# Nanobody mutations against a YebC/PmpR family regulator

A tyrosine on a β-strand marks our binding site, offering a partner both an aromatic ring and backbone hydrogen-bonding groups. Nearby lie a helix with nonpolar side chains and an acidic loop. The target is a YebC/PmpR family DNA-binding transcriptional regulator from Carnobacteriaceae, possibly just one domain of it, and the binder is a 126-residue nanobody. All structures and outcomes here are a model's predictions, unverified by experiment.

Target sequence: MEIALLLEITDFQQAVVYSPQTKKDYSVELTADQAELYQSMLESIENDEDVYVHFDKENMQLTYLDSE

Starting nanobody: EVQLVESGGGVVQPGGSLRLSCAASGFRISNNLMYWYRQAAGIERELIASIGVLGGTYYVDSVKGRFTISRDNSENTMYLQMNSLRAEDTGLYYCAKGPAIIGPPPLEYLADNLVWGQGTLVTVSS

This is the structural model for those sequences.
Amino acid sequence: MEIALLLEITDFQQAVVYSPQTKKDYSVELTADQAELYQSMLESIENDEDVYVHFDKENMQLTYLDSE
Amino acid sequence: EVQLVESGGGVVQPGGSLRLSCAASGFRISNNLMYWYRQAAGIERELIASIGVLGGTYYVDSVKGRFTISRDNSENTMYLQMNSLRAEDTGLYYCAKGPAIIGPPPLEYLADNLVWGQGTLVTVSS
């Protein structure tokens, strides 16, 4: 698990993320719930603030939104 | 520019209550992890409570059950309701802006990614 930068979400529910650990971009498929939440967050960000995600590079997925 | 302004501190007797406010500008608190820290004299700042983008809350054991973090996204303001105050709650209370992320990162990641307010003083004294 690592913290990655969310660069964009494509029309087909894929997130493009940048891993500072590997210094590479990854394309990760999102669930419908993930796509809705992250897209809403990207649209509401002000002043070009970066959006971050919890990235599981080993399984090529973003982790589920768990408060714990 | 990002600014955080705390208010609501003051002097209160043990057992009393205070409500702190943190007014934010330059960003939307609804998009960010938000934190309350406190600092007693001679001690490092300590995390006491947080609220996440989806509204999940965290409290350290010493305040759990007595303090409540909340926010009003339409007013872009975060609050800390402090009840059953004790002498050891005396200190300077800071709000802090965390990153725009869903779900909290490890604490060591936060050290480099927090933006701080100026603090508001709480004194619990008889």

Numbering runs sequentially along each chain and follows no antibody scheme. At the start, the binder's CDR3 lies against the strand: A100 pairs its backbone with target Y52, I101 rests on target I3 and Y52 to H54, and I102 reaches the helix. CDR1 meets target S44 to E49, and binder K97 forms a salt bridge with target E49.

Every mutation is in the binder. Each trial is built on and compared with the baseline, the best design so far.

## Trial 1: P99->V

Predicted affinity following P99->V turns out lower. This CDR3 proline only grazes target E49 and Y52, whereas valine packs against Y52. Since closer contact does not help, proline may matter because its ring restrains the loop's backbone. We keep P99.

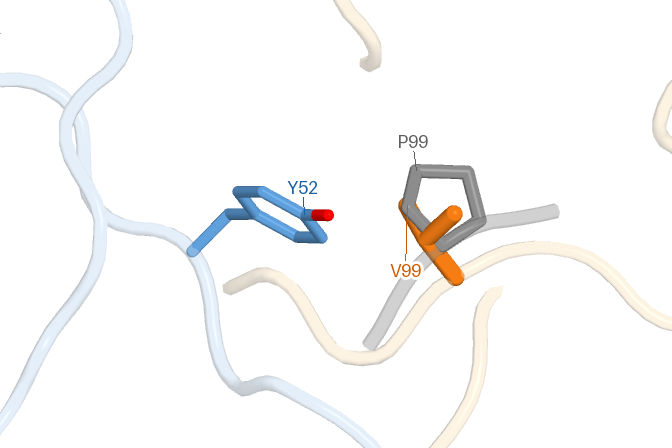
P99->V beside target Y52, with the old side chain in gray, the new one in orange and the target in blue. Only one of the repeated predictions is pictured each time, with dashes for its possible hydrogen bonds; only those that persist from model to model count as bonds in the text.

## Trial 2: F27->E

If F27->E were made, binding would probably be severely compromised. F27, in CDR1, only brushes target E46 and E49, yet with glutamate the model finds no reliable binding pose. A negative charge may be repelled by the acidic loop, or CDR1 may need the ring to hold its shape. F27 stays.

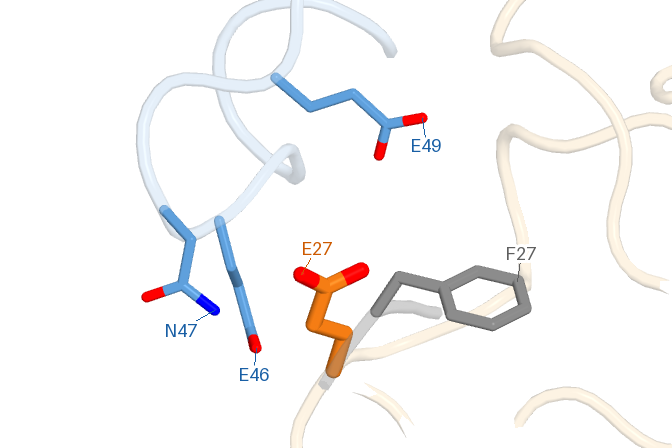
F27->E with target E46, N47 and E49.

## Trial 3: A100->I

In the A100->I variant, the modelled interaction is greatly weakened. Alanine sits against target V51 while its backbone hydrogen-bonds to that of target Y52. With isoleucine, no convincing complex emerges. Backbone pairing draws the chains close, probably leaving too little room for a branched side chain. We keep alanine.

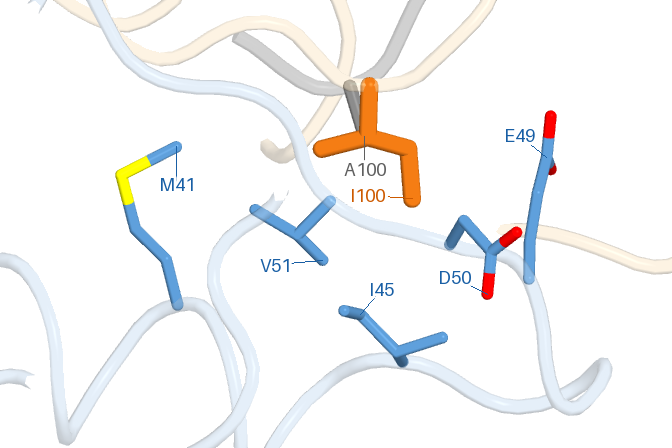
A100->I with target M41, I45 and V51.

## Trial 4: I101->L

I101->L: a better binder, by prediction. Both side chains touch target I3, Y52, V53 and H54, so the contacts alone do not explain the gain. Leucine branches one carbon farther from the backbone and may fit the same surface more comfortably. This design becomes the baseline.

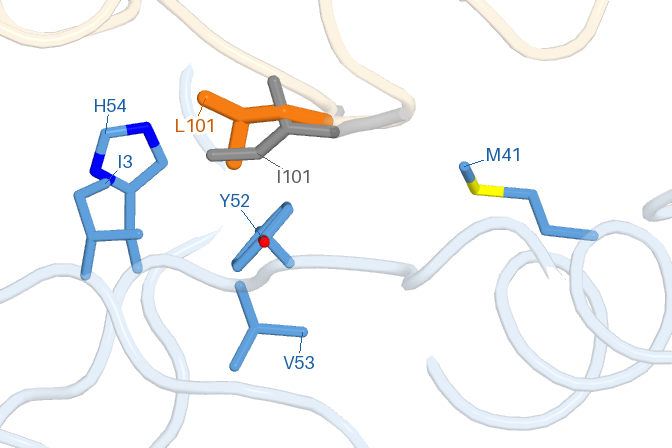
I101->L with target I3, Y52, V53 and H54.

## Trial 5: Y58->G

Computed affinity following Y58->G is essentially unchanged. Neither residue makes lasting contact with the target from this CDR2 position, which is presumably why removing a whole ring matters so little. The baseline retains Y58.

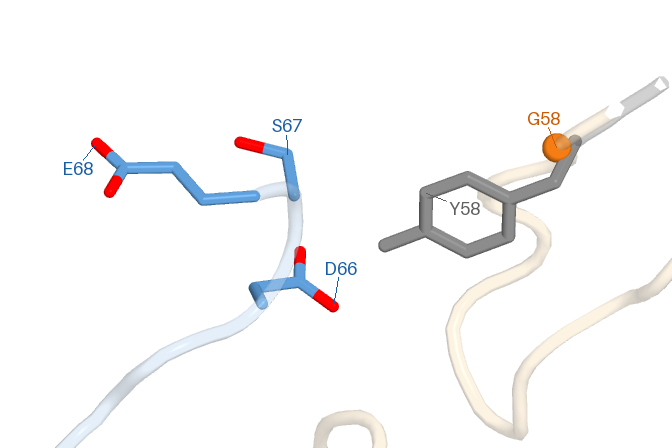
Y58->G with target D66, S67 and E68.

## Trial 6: G52->N/Y58->K/A100->Y

If G52->N/Y58->K/A100->Y were made, binding would probably suffer badly. The model can no longer place the binder with confidence. In the baseline, G52 and Y58 of CDR2 have no stable target partners, while A100 lies against the strand. Crowding by the new tyrosine would agree with trial 3, although the three effects cannot be separated. None is kept.

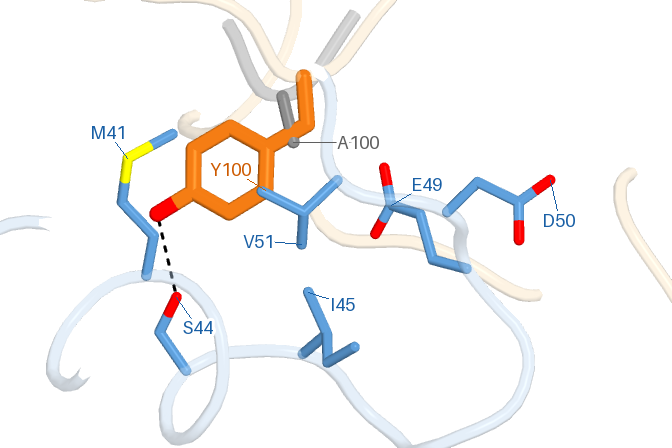
A100->Y with target M41, S44, I45 and V51.

## Trial 7: Y58->D/P104->Y/Y109->A

In the Y58->D/P104->Y/Y109->A variant, the predicted interaction is much weaker. In CDR3, position 104 keeps its backbone hydrogen bond to target H54 but shifts its packing from target L65 to D66. A109 loses the tyrosine's light touch on target Y52, and D58 remains out of steady contact.

Elsewhere, binder P99, A100 and I102 gain packing, while R28 loses its packing on target E46. Removing the ring at 109 or adding negative charge against an acidic target could each be costly. The baseline stands.

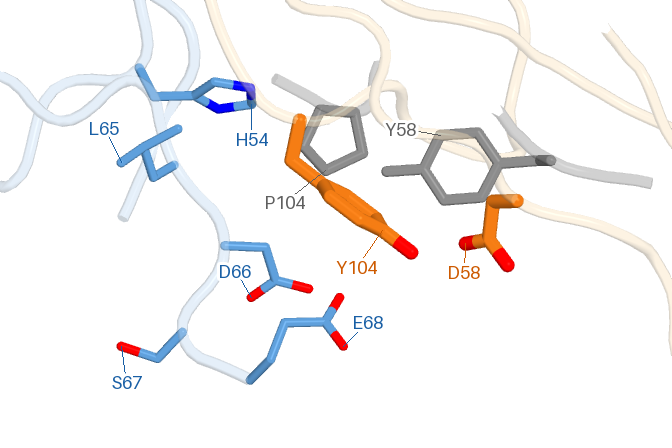
P104->Y and Y58->D with target H54 and L65 to E68.

## Trial 8: R28->K/G56->A/I102->F

R28->K/G56->A/I102->F: a worse binder in the model. K28 rests on target E46 as arginine does, and A56 in CDR2 makes fuller contact with target E68. F102 keeps the helix contacts with target L37, Y38 and M41 and adds a backbone hydrogen bond to target H54. These contacts do not account for the decline, and all three mutations are dropped.

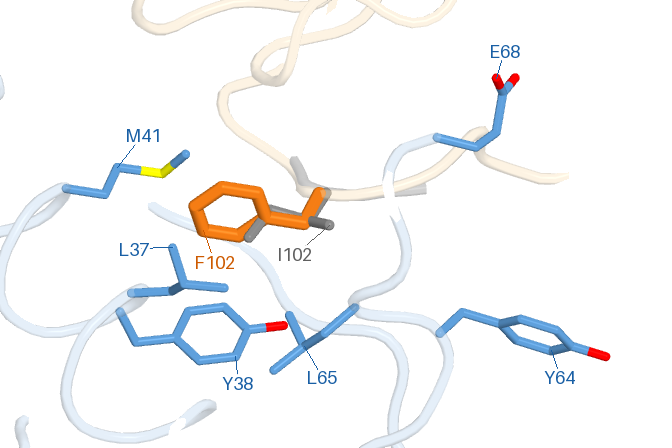
I102->F with target L37, Y38, M41 and Y64.

## Trial 9: R28->G/N32->G/P99->A

Predicted affinity following R28->G/N32->G/P99->A turns out far lower, with no dependable pose. The mutations remove the side chains that pack on target E46 (R28) and hydrogen-bond to target E49 (N32), along with the proline near target Y52. Lost contacts and floppier loops may both contribute. We stay with the baseline.

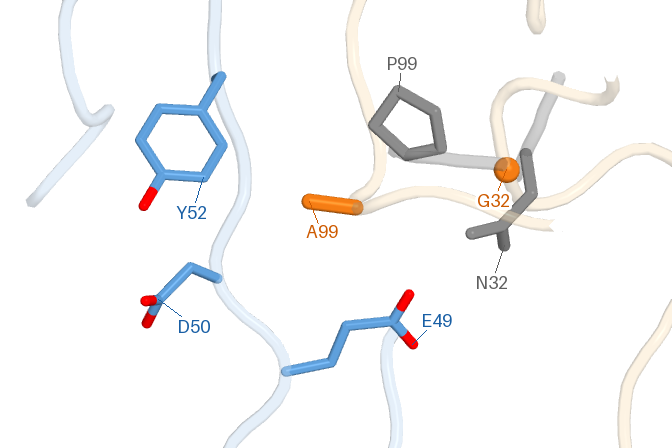
P99->A and N32->G with target E49, D50 and Y52.

## Trial 10: A100->W

If A100->W were made, binding would probably be greatly impaired. Alanine's close fit against target V51 and Y52 gives way to a complex the model cannot settle. Both an aliphatic and an aromatic replacement now fare badly on their own, which suggests that size is the problem. A100 stays.

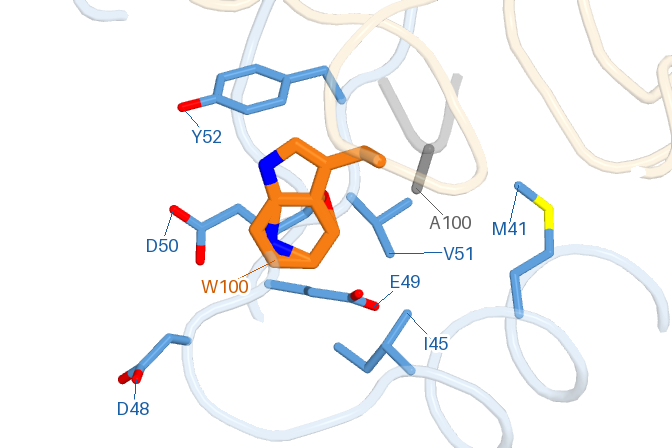
A100->W with target M41, I45, V51 and Y52.

## Trial 11: N32->Y/P104->Y/Y109->F

In the N32->Y/P104->Y/Y109->F variant, the modelled interaction is strengthened. Where N32 hydrogen-bonds to target E49, Y32 packs against target I45 and E49 and hydrogen-bonds to E46. Binder R28 and N31 also gain hydrogen bonds to that glutamate, though N31 leaves target I45.

F109 settles on target I3 and Y52, where Y109 only skims Y52, and binder P99 now packs on Y52 too. Y104 trades proline's contacts with target H54 and L65 for glancing ones. Positions 32 and 109 thus look like the sources of the gain, but this trial isolates neither. All three mutations join L101 in the baseline.

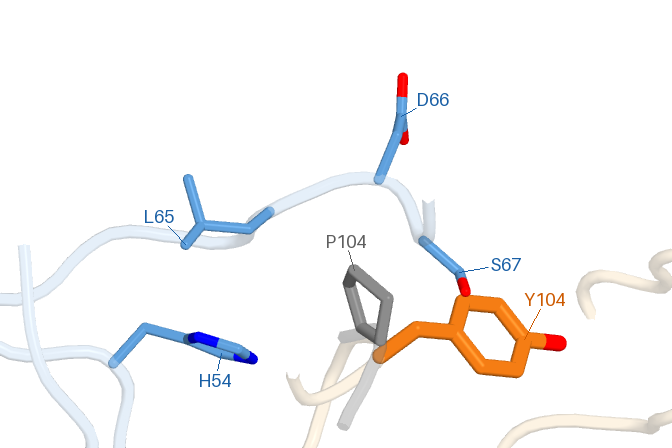
P104->Y with target H54, L65, D66 and S67.

## Trial 12: Y32->A/Y104->N/F109->L

Y32->A/Y104->N/F109->L: a far worse binder, by prediction. A32 loses hold of the acidic loop, L109 leaves target I3 and Y52, and binder R28 and N31 lose hydrogen bonds. N104 gains backbone hydrogen bonds to target H54 and Y64 and packs against target L65, but these apparently cannot offset the losses. The baseline is unchanged.

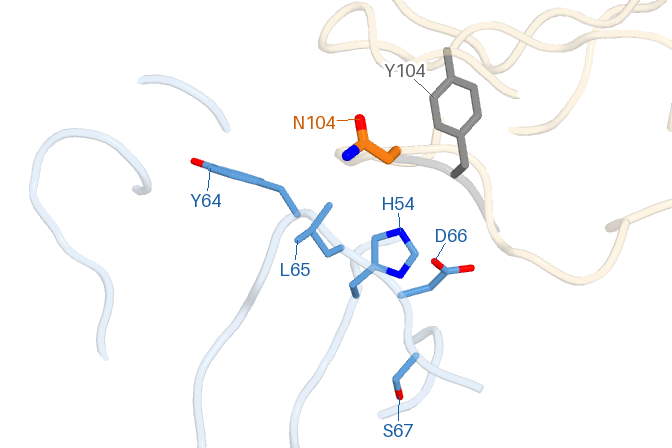
Y104->N with target H54, Y64 and L65.

## Trial 13: F109->L

Computed affinity following F109->L alone turns out lower. Leucine again fails to hold target I3 and Y52, and new packing by binder N31 and V53 on target M41 does not rescue it. The phenyl ring probably supplies reach and a flat nonpolar face. The larger drop in trial 12 suggests that its other mutations together add harm. We keep F109.

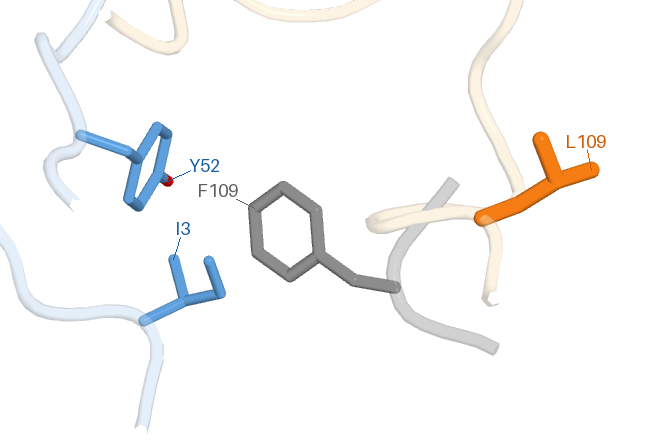
F109->L with target I3 and Y52.

## Trial 14: P99->K

If P99->K were made, binding would probably be severely compromised. Lysine still lies against target Y52, and binder I102 gains strand contacts. However, F109 loses target Y52, and N31 loses its hydrogen bond to target E46. As with valine, replacing proline may disturb the loop's shape. P99 stays.

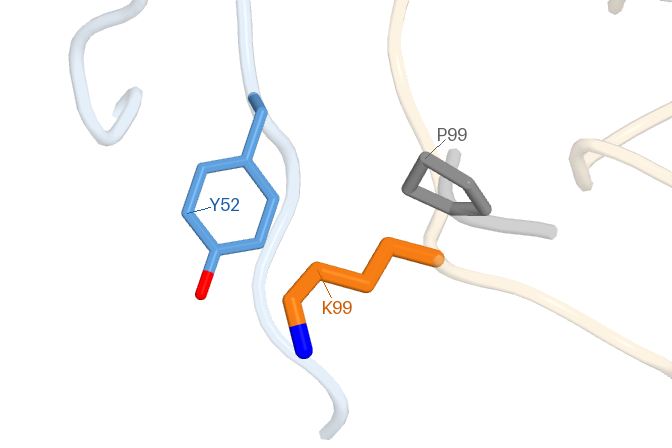
P99->K with target Y52.

## Trial 15: F27->Y/L101->Y/F109->M

In the F27->Y/L101->Y/F109->M variant, the predicted interaction is greatly weakened. Y101 touches the same residues as leucine, while M109 holds target I3 but loses Y52. In CDR1, Y27 has no steady partner, G26 loses its hydrogen bond to target N47, and R28 loses its hydrogen bond and salt bridge to target E46. Binder Y32, I102 and Y104 gain contacts, apparently too little to compensate. No single mutation can be blamed, and none is kept.

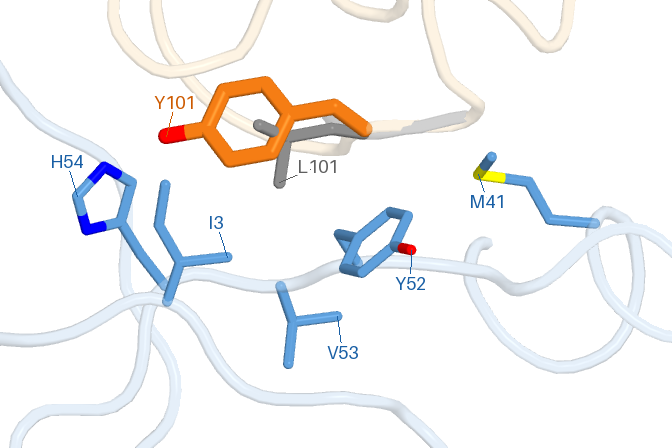
L101->Y with target I3, Y52, V53 and H54.

## Trial 16: Y32->F/L101->V/P106->T

Y32->F/L101->V/P106->T: a much worse binder in the model. F32 retains packing on target I45 and E49 but lacks the hydroxyl to bond with E46. The shorter V101 loses target I3 and V53, and T106 gives up proline's contact with that same I3. Binder N31 exchanges its hydrogen bonds to target S44 for nearby packing. These losses plausibly add up, and the baseline stands.

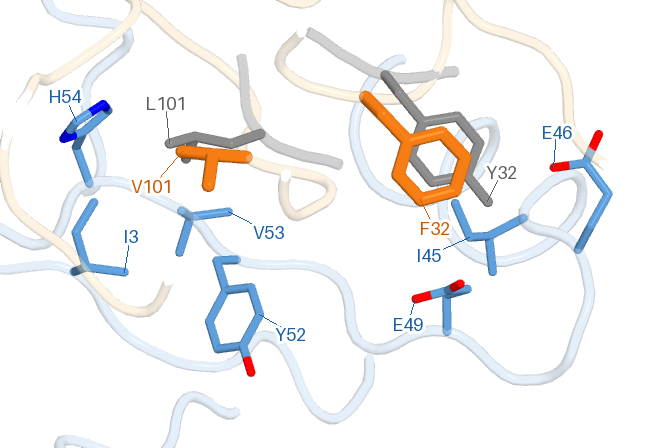
L101->V and Y32->F with target I3, I45, E46, E49 and Y52 to H54.

## Trial 17: A111->T

Predicted affinity following A111->T turns out lower. Neither residue at this CDR3 position steadily contacts the target. Elsewhere, binder N31 loses a hydrogen bond to target S44, while contacts form with target M41 and the E46 backbone. The cause is unclear and may be indirect. We keep A111.

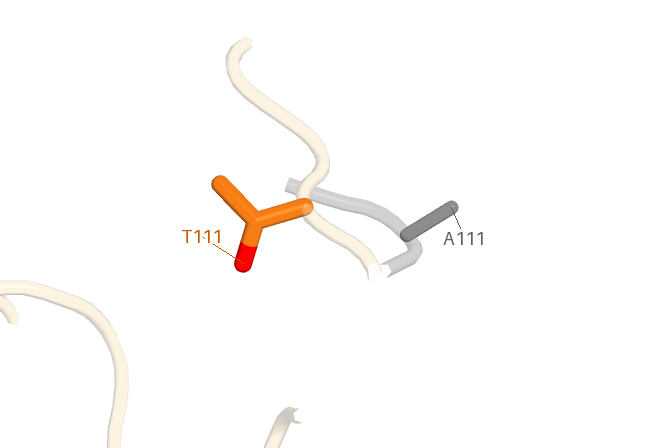
A111->T, with the old binder laid onto the new pose and no target residue near enough to draw.

## Trial 18: Y32->N/Y104->W/P105->S

If Y32->N/Y104->W/P105->S were made, binding would probably be much poorer. N32 recovers its hydrogen bond to target E49 but lacks the ring's packing, and binder positions 28, 31 and 32 all lose hydrogen bonds to target E46. S105 loses proline's faint contacts, while W104 engages target H54, L65 and S67. As in trial 12, added contact at 104 seems unable to repay losses elsewhere. None is carried forward.

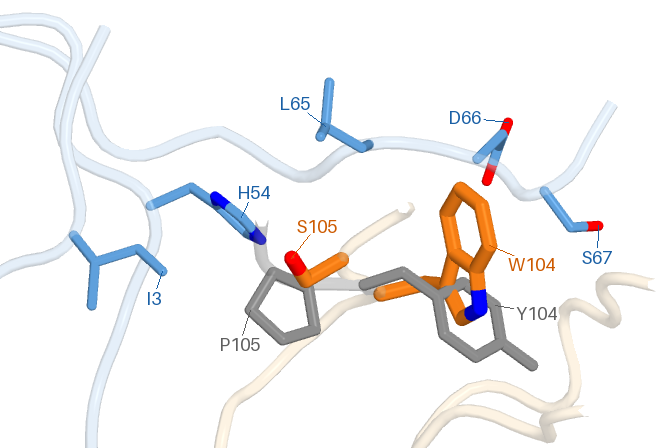
Y104->W and P105->S with target I3, H54, L65 and S67.

## The final design

The best design is that of trial 11, carrying N32->Y/I101->L/P104->Y/Y109->F. It is predicted to bind far better than the start, with moderate confidence in the modelled interface.

Final nanobody: EVQLVESGGGVVQPGGSLRLSCAASGFRISNYLMYWYRQAAGIERELIASIGVLGGTYYVDSVKGRFTISRDNSENTMYLQMNSLRAEDTGLYYCAKGPALIGYPPLEFLADNLVWGQGTLVTVSS

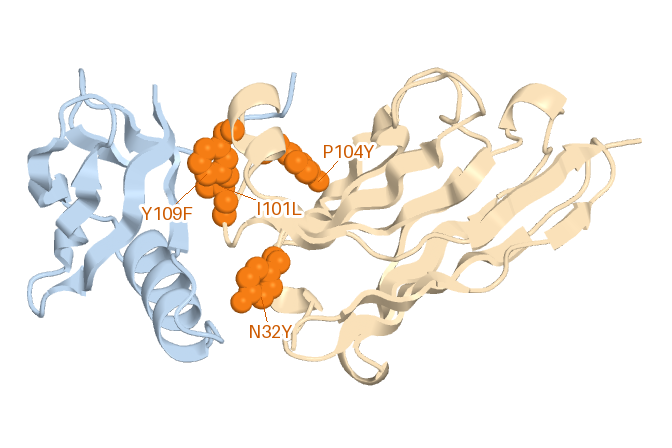
The whole final complex, with the target in pale blue, the binder in pale orange and side chains that differ from the start as orange spheres.

## What this target wants from a binder

Along the target's strand, the predictions favor a close-fitting, nonpolar CDR3. That means proline at 99, a small alanine at 100 pairing with the target Y52 backbone, leucine at 101, and phenylalanine at 109 covering target I3 and Y52. Binder I102 supplies the hydrophobic contact with the helix, and P106 adds to the packing on target I3.

At the acidic loop, the favored design combines packing with polar partners. Binder Y32 offers a ring and a hydroxyl, N31 hydrogen-bonds to target S44 and E46, and R28 and K97 form salt bridges with target E46 and E49, respectively. None of these is tested alone, and neither is Y104, so their individual value is less certain.

The predictions argue against bulk at binder position 100, glutamate at 27, threonine at 111, replacing P99, and removing the ring at 109. They also caution against judging a mutation by its own new contacts, since a side chain can gain partners while the design as a whole gets worse.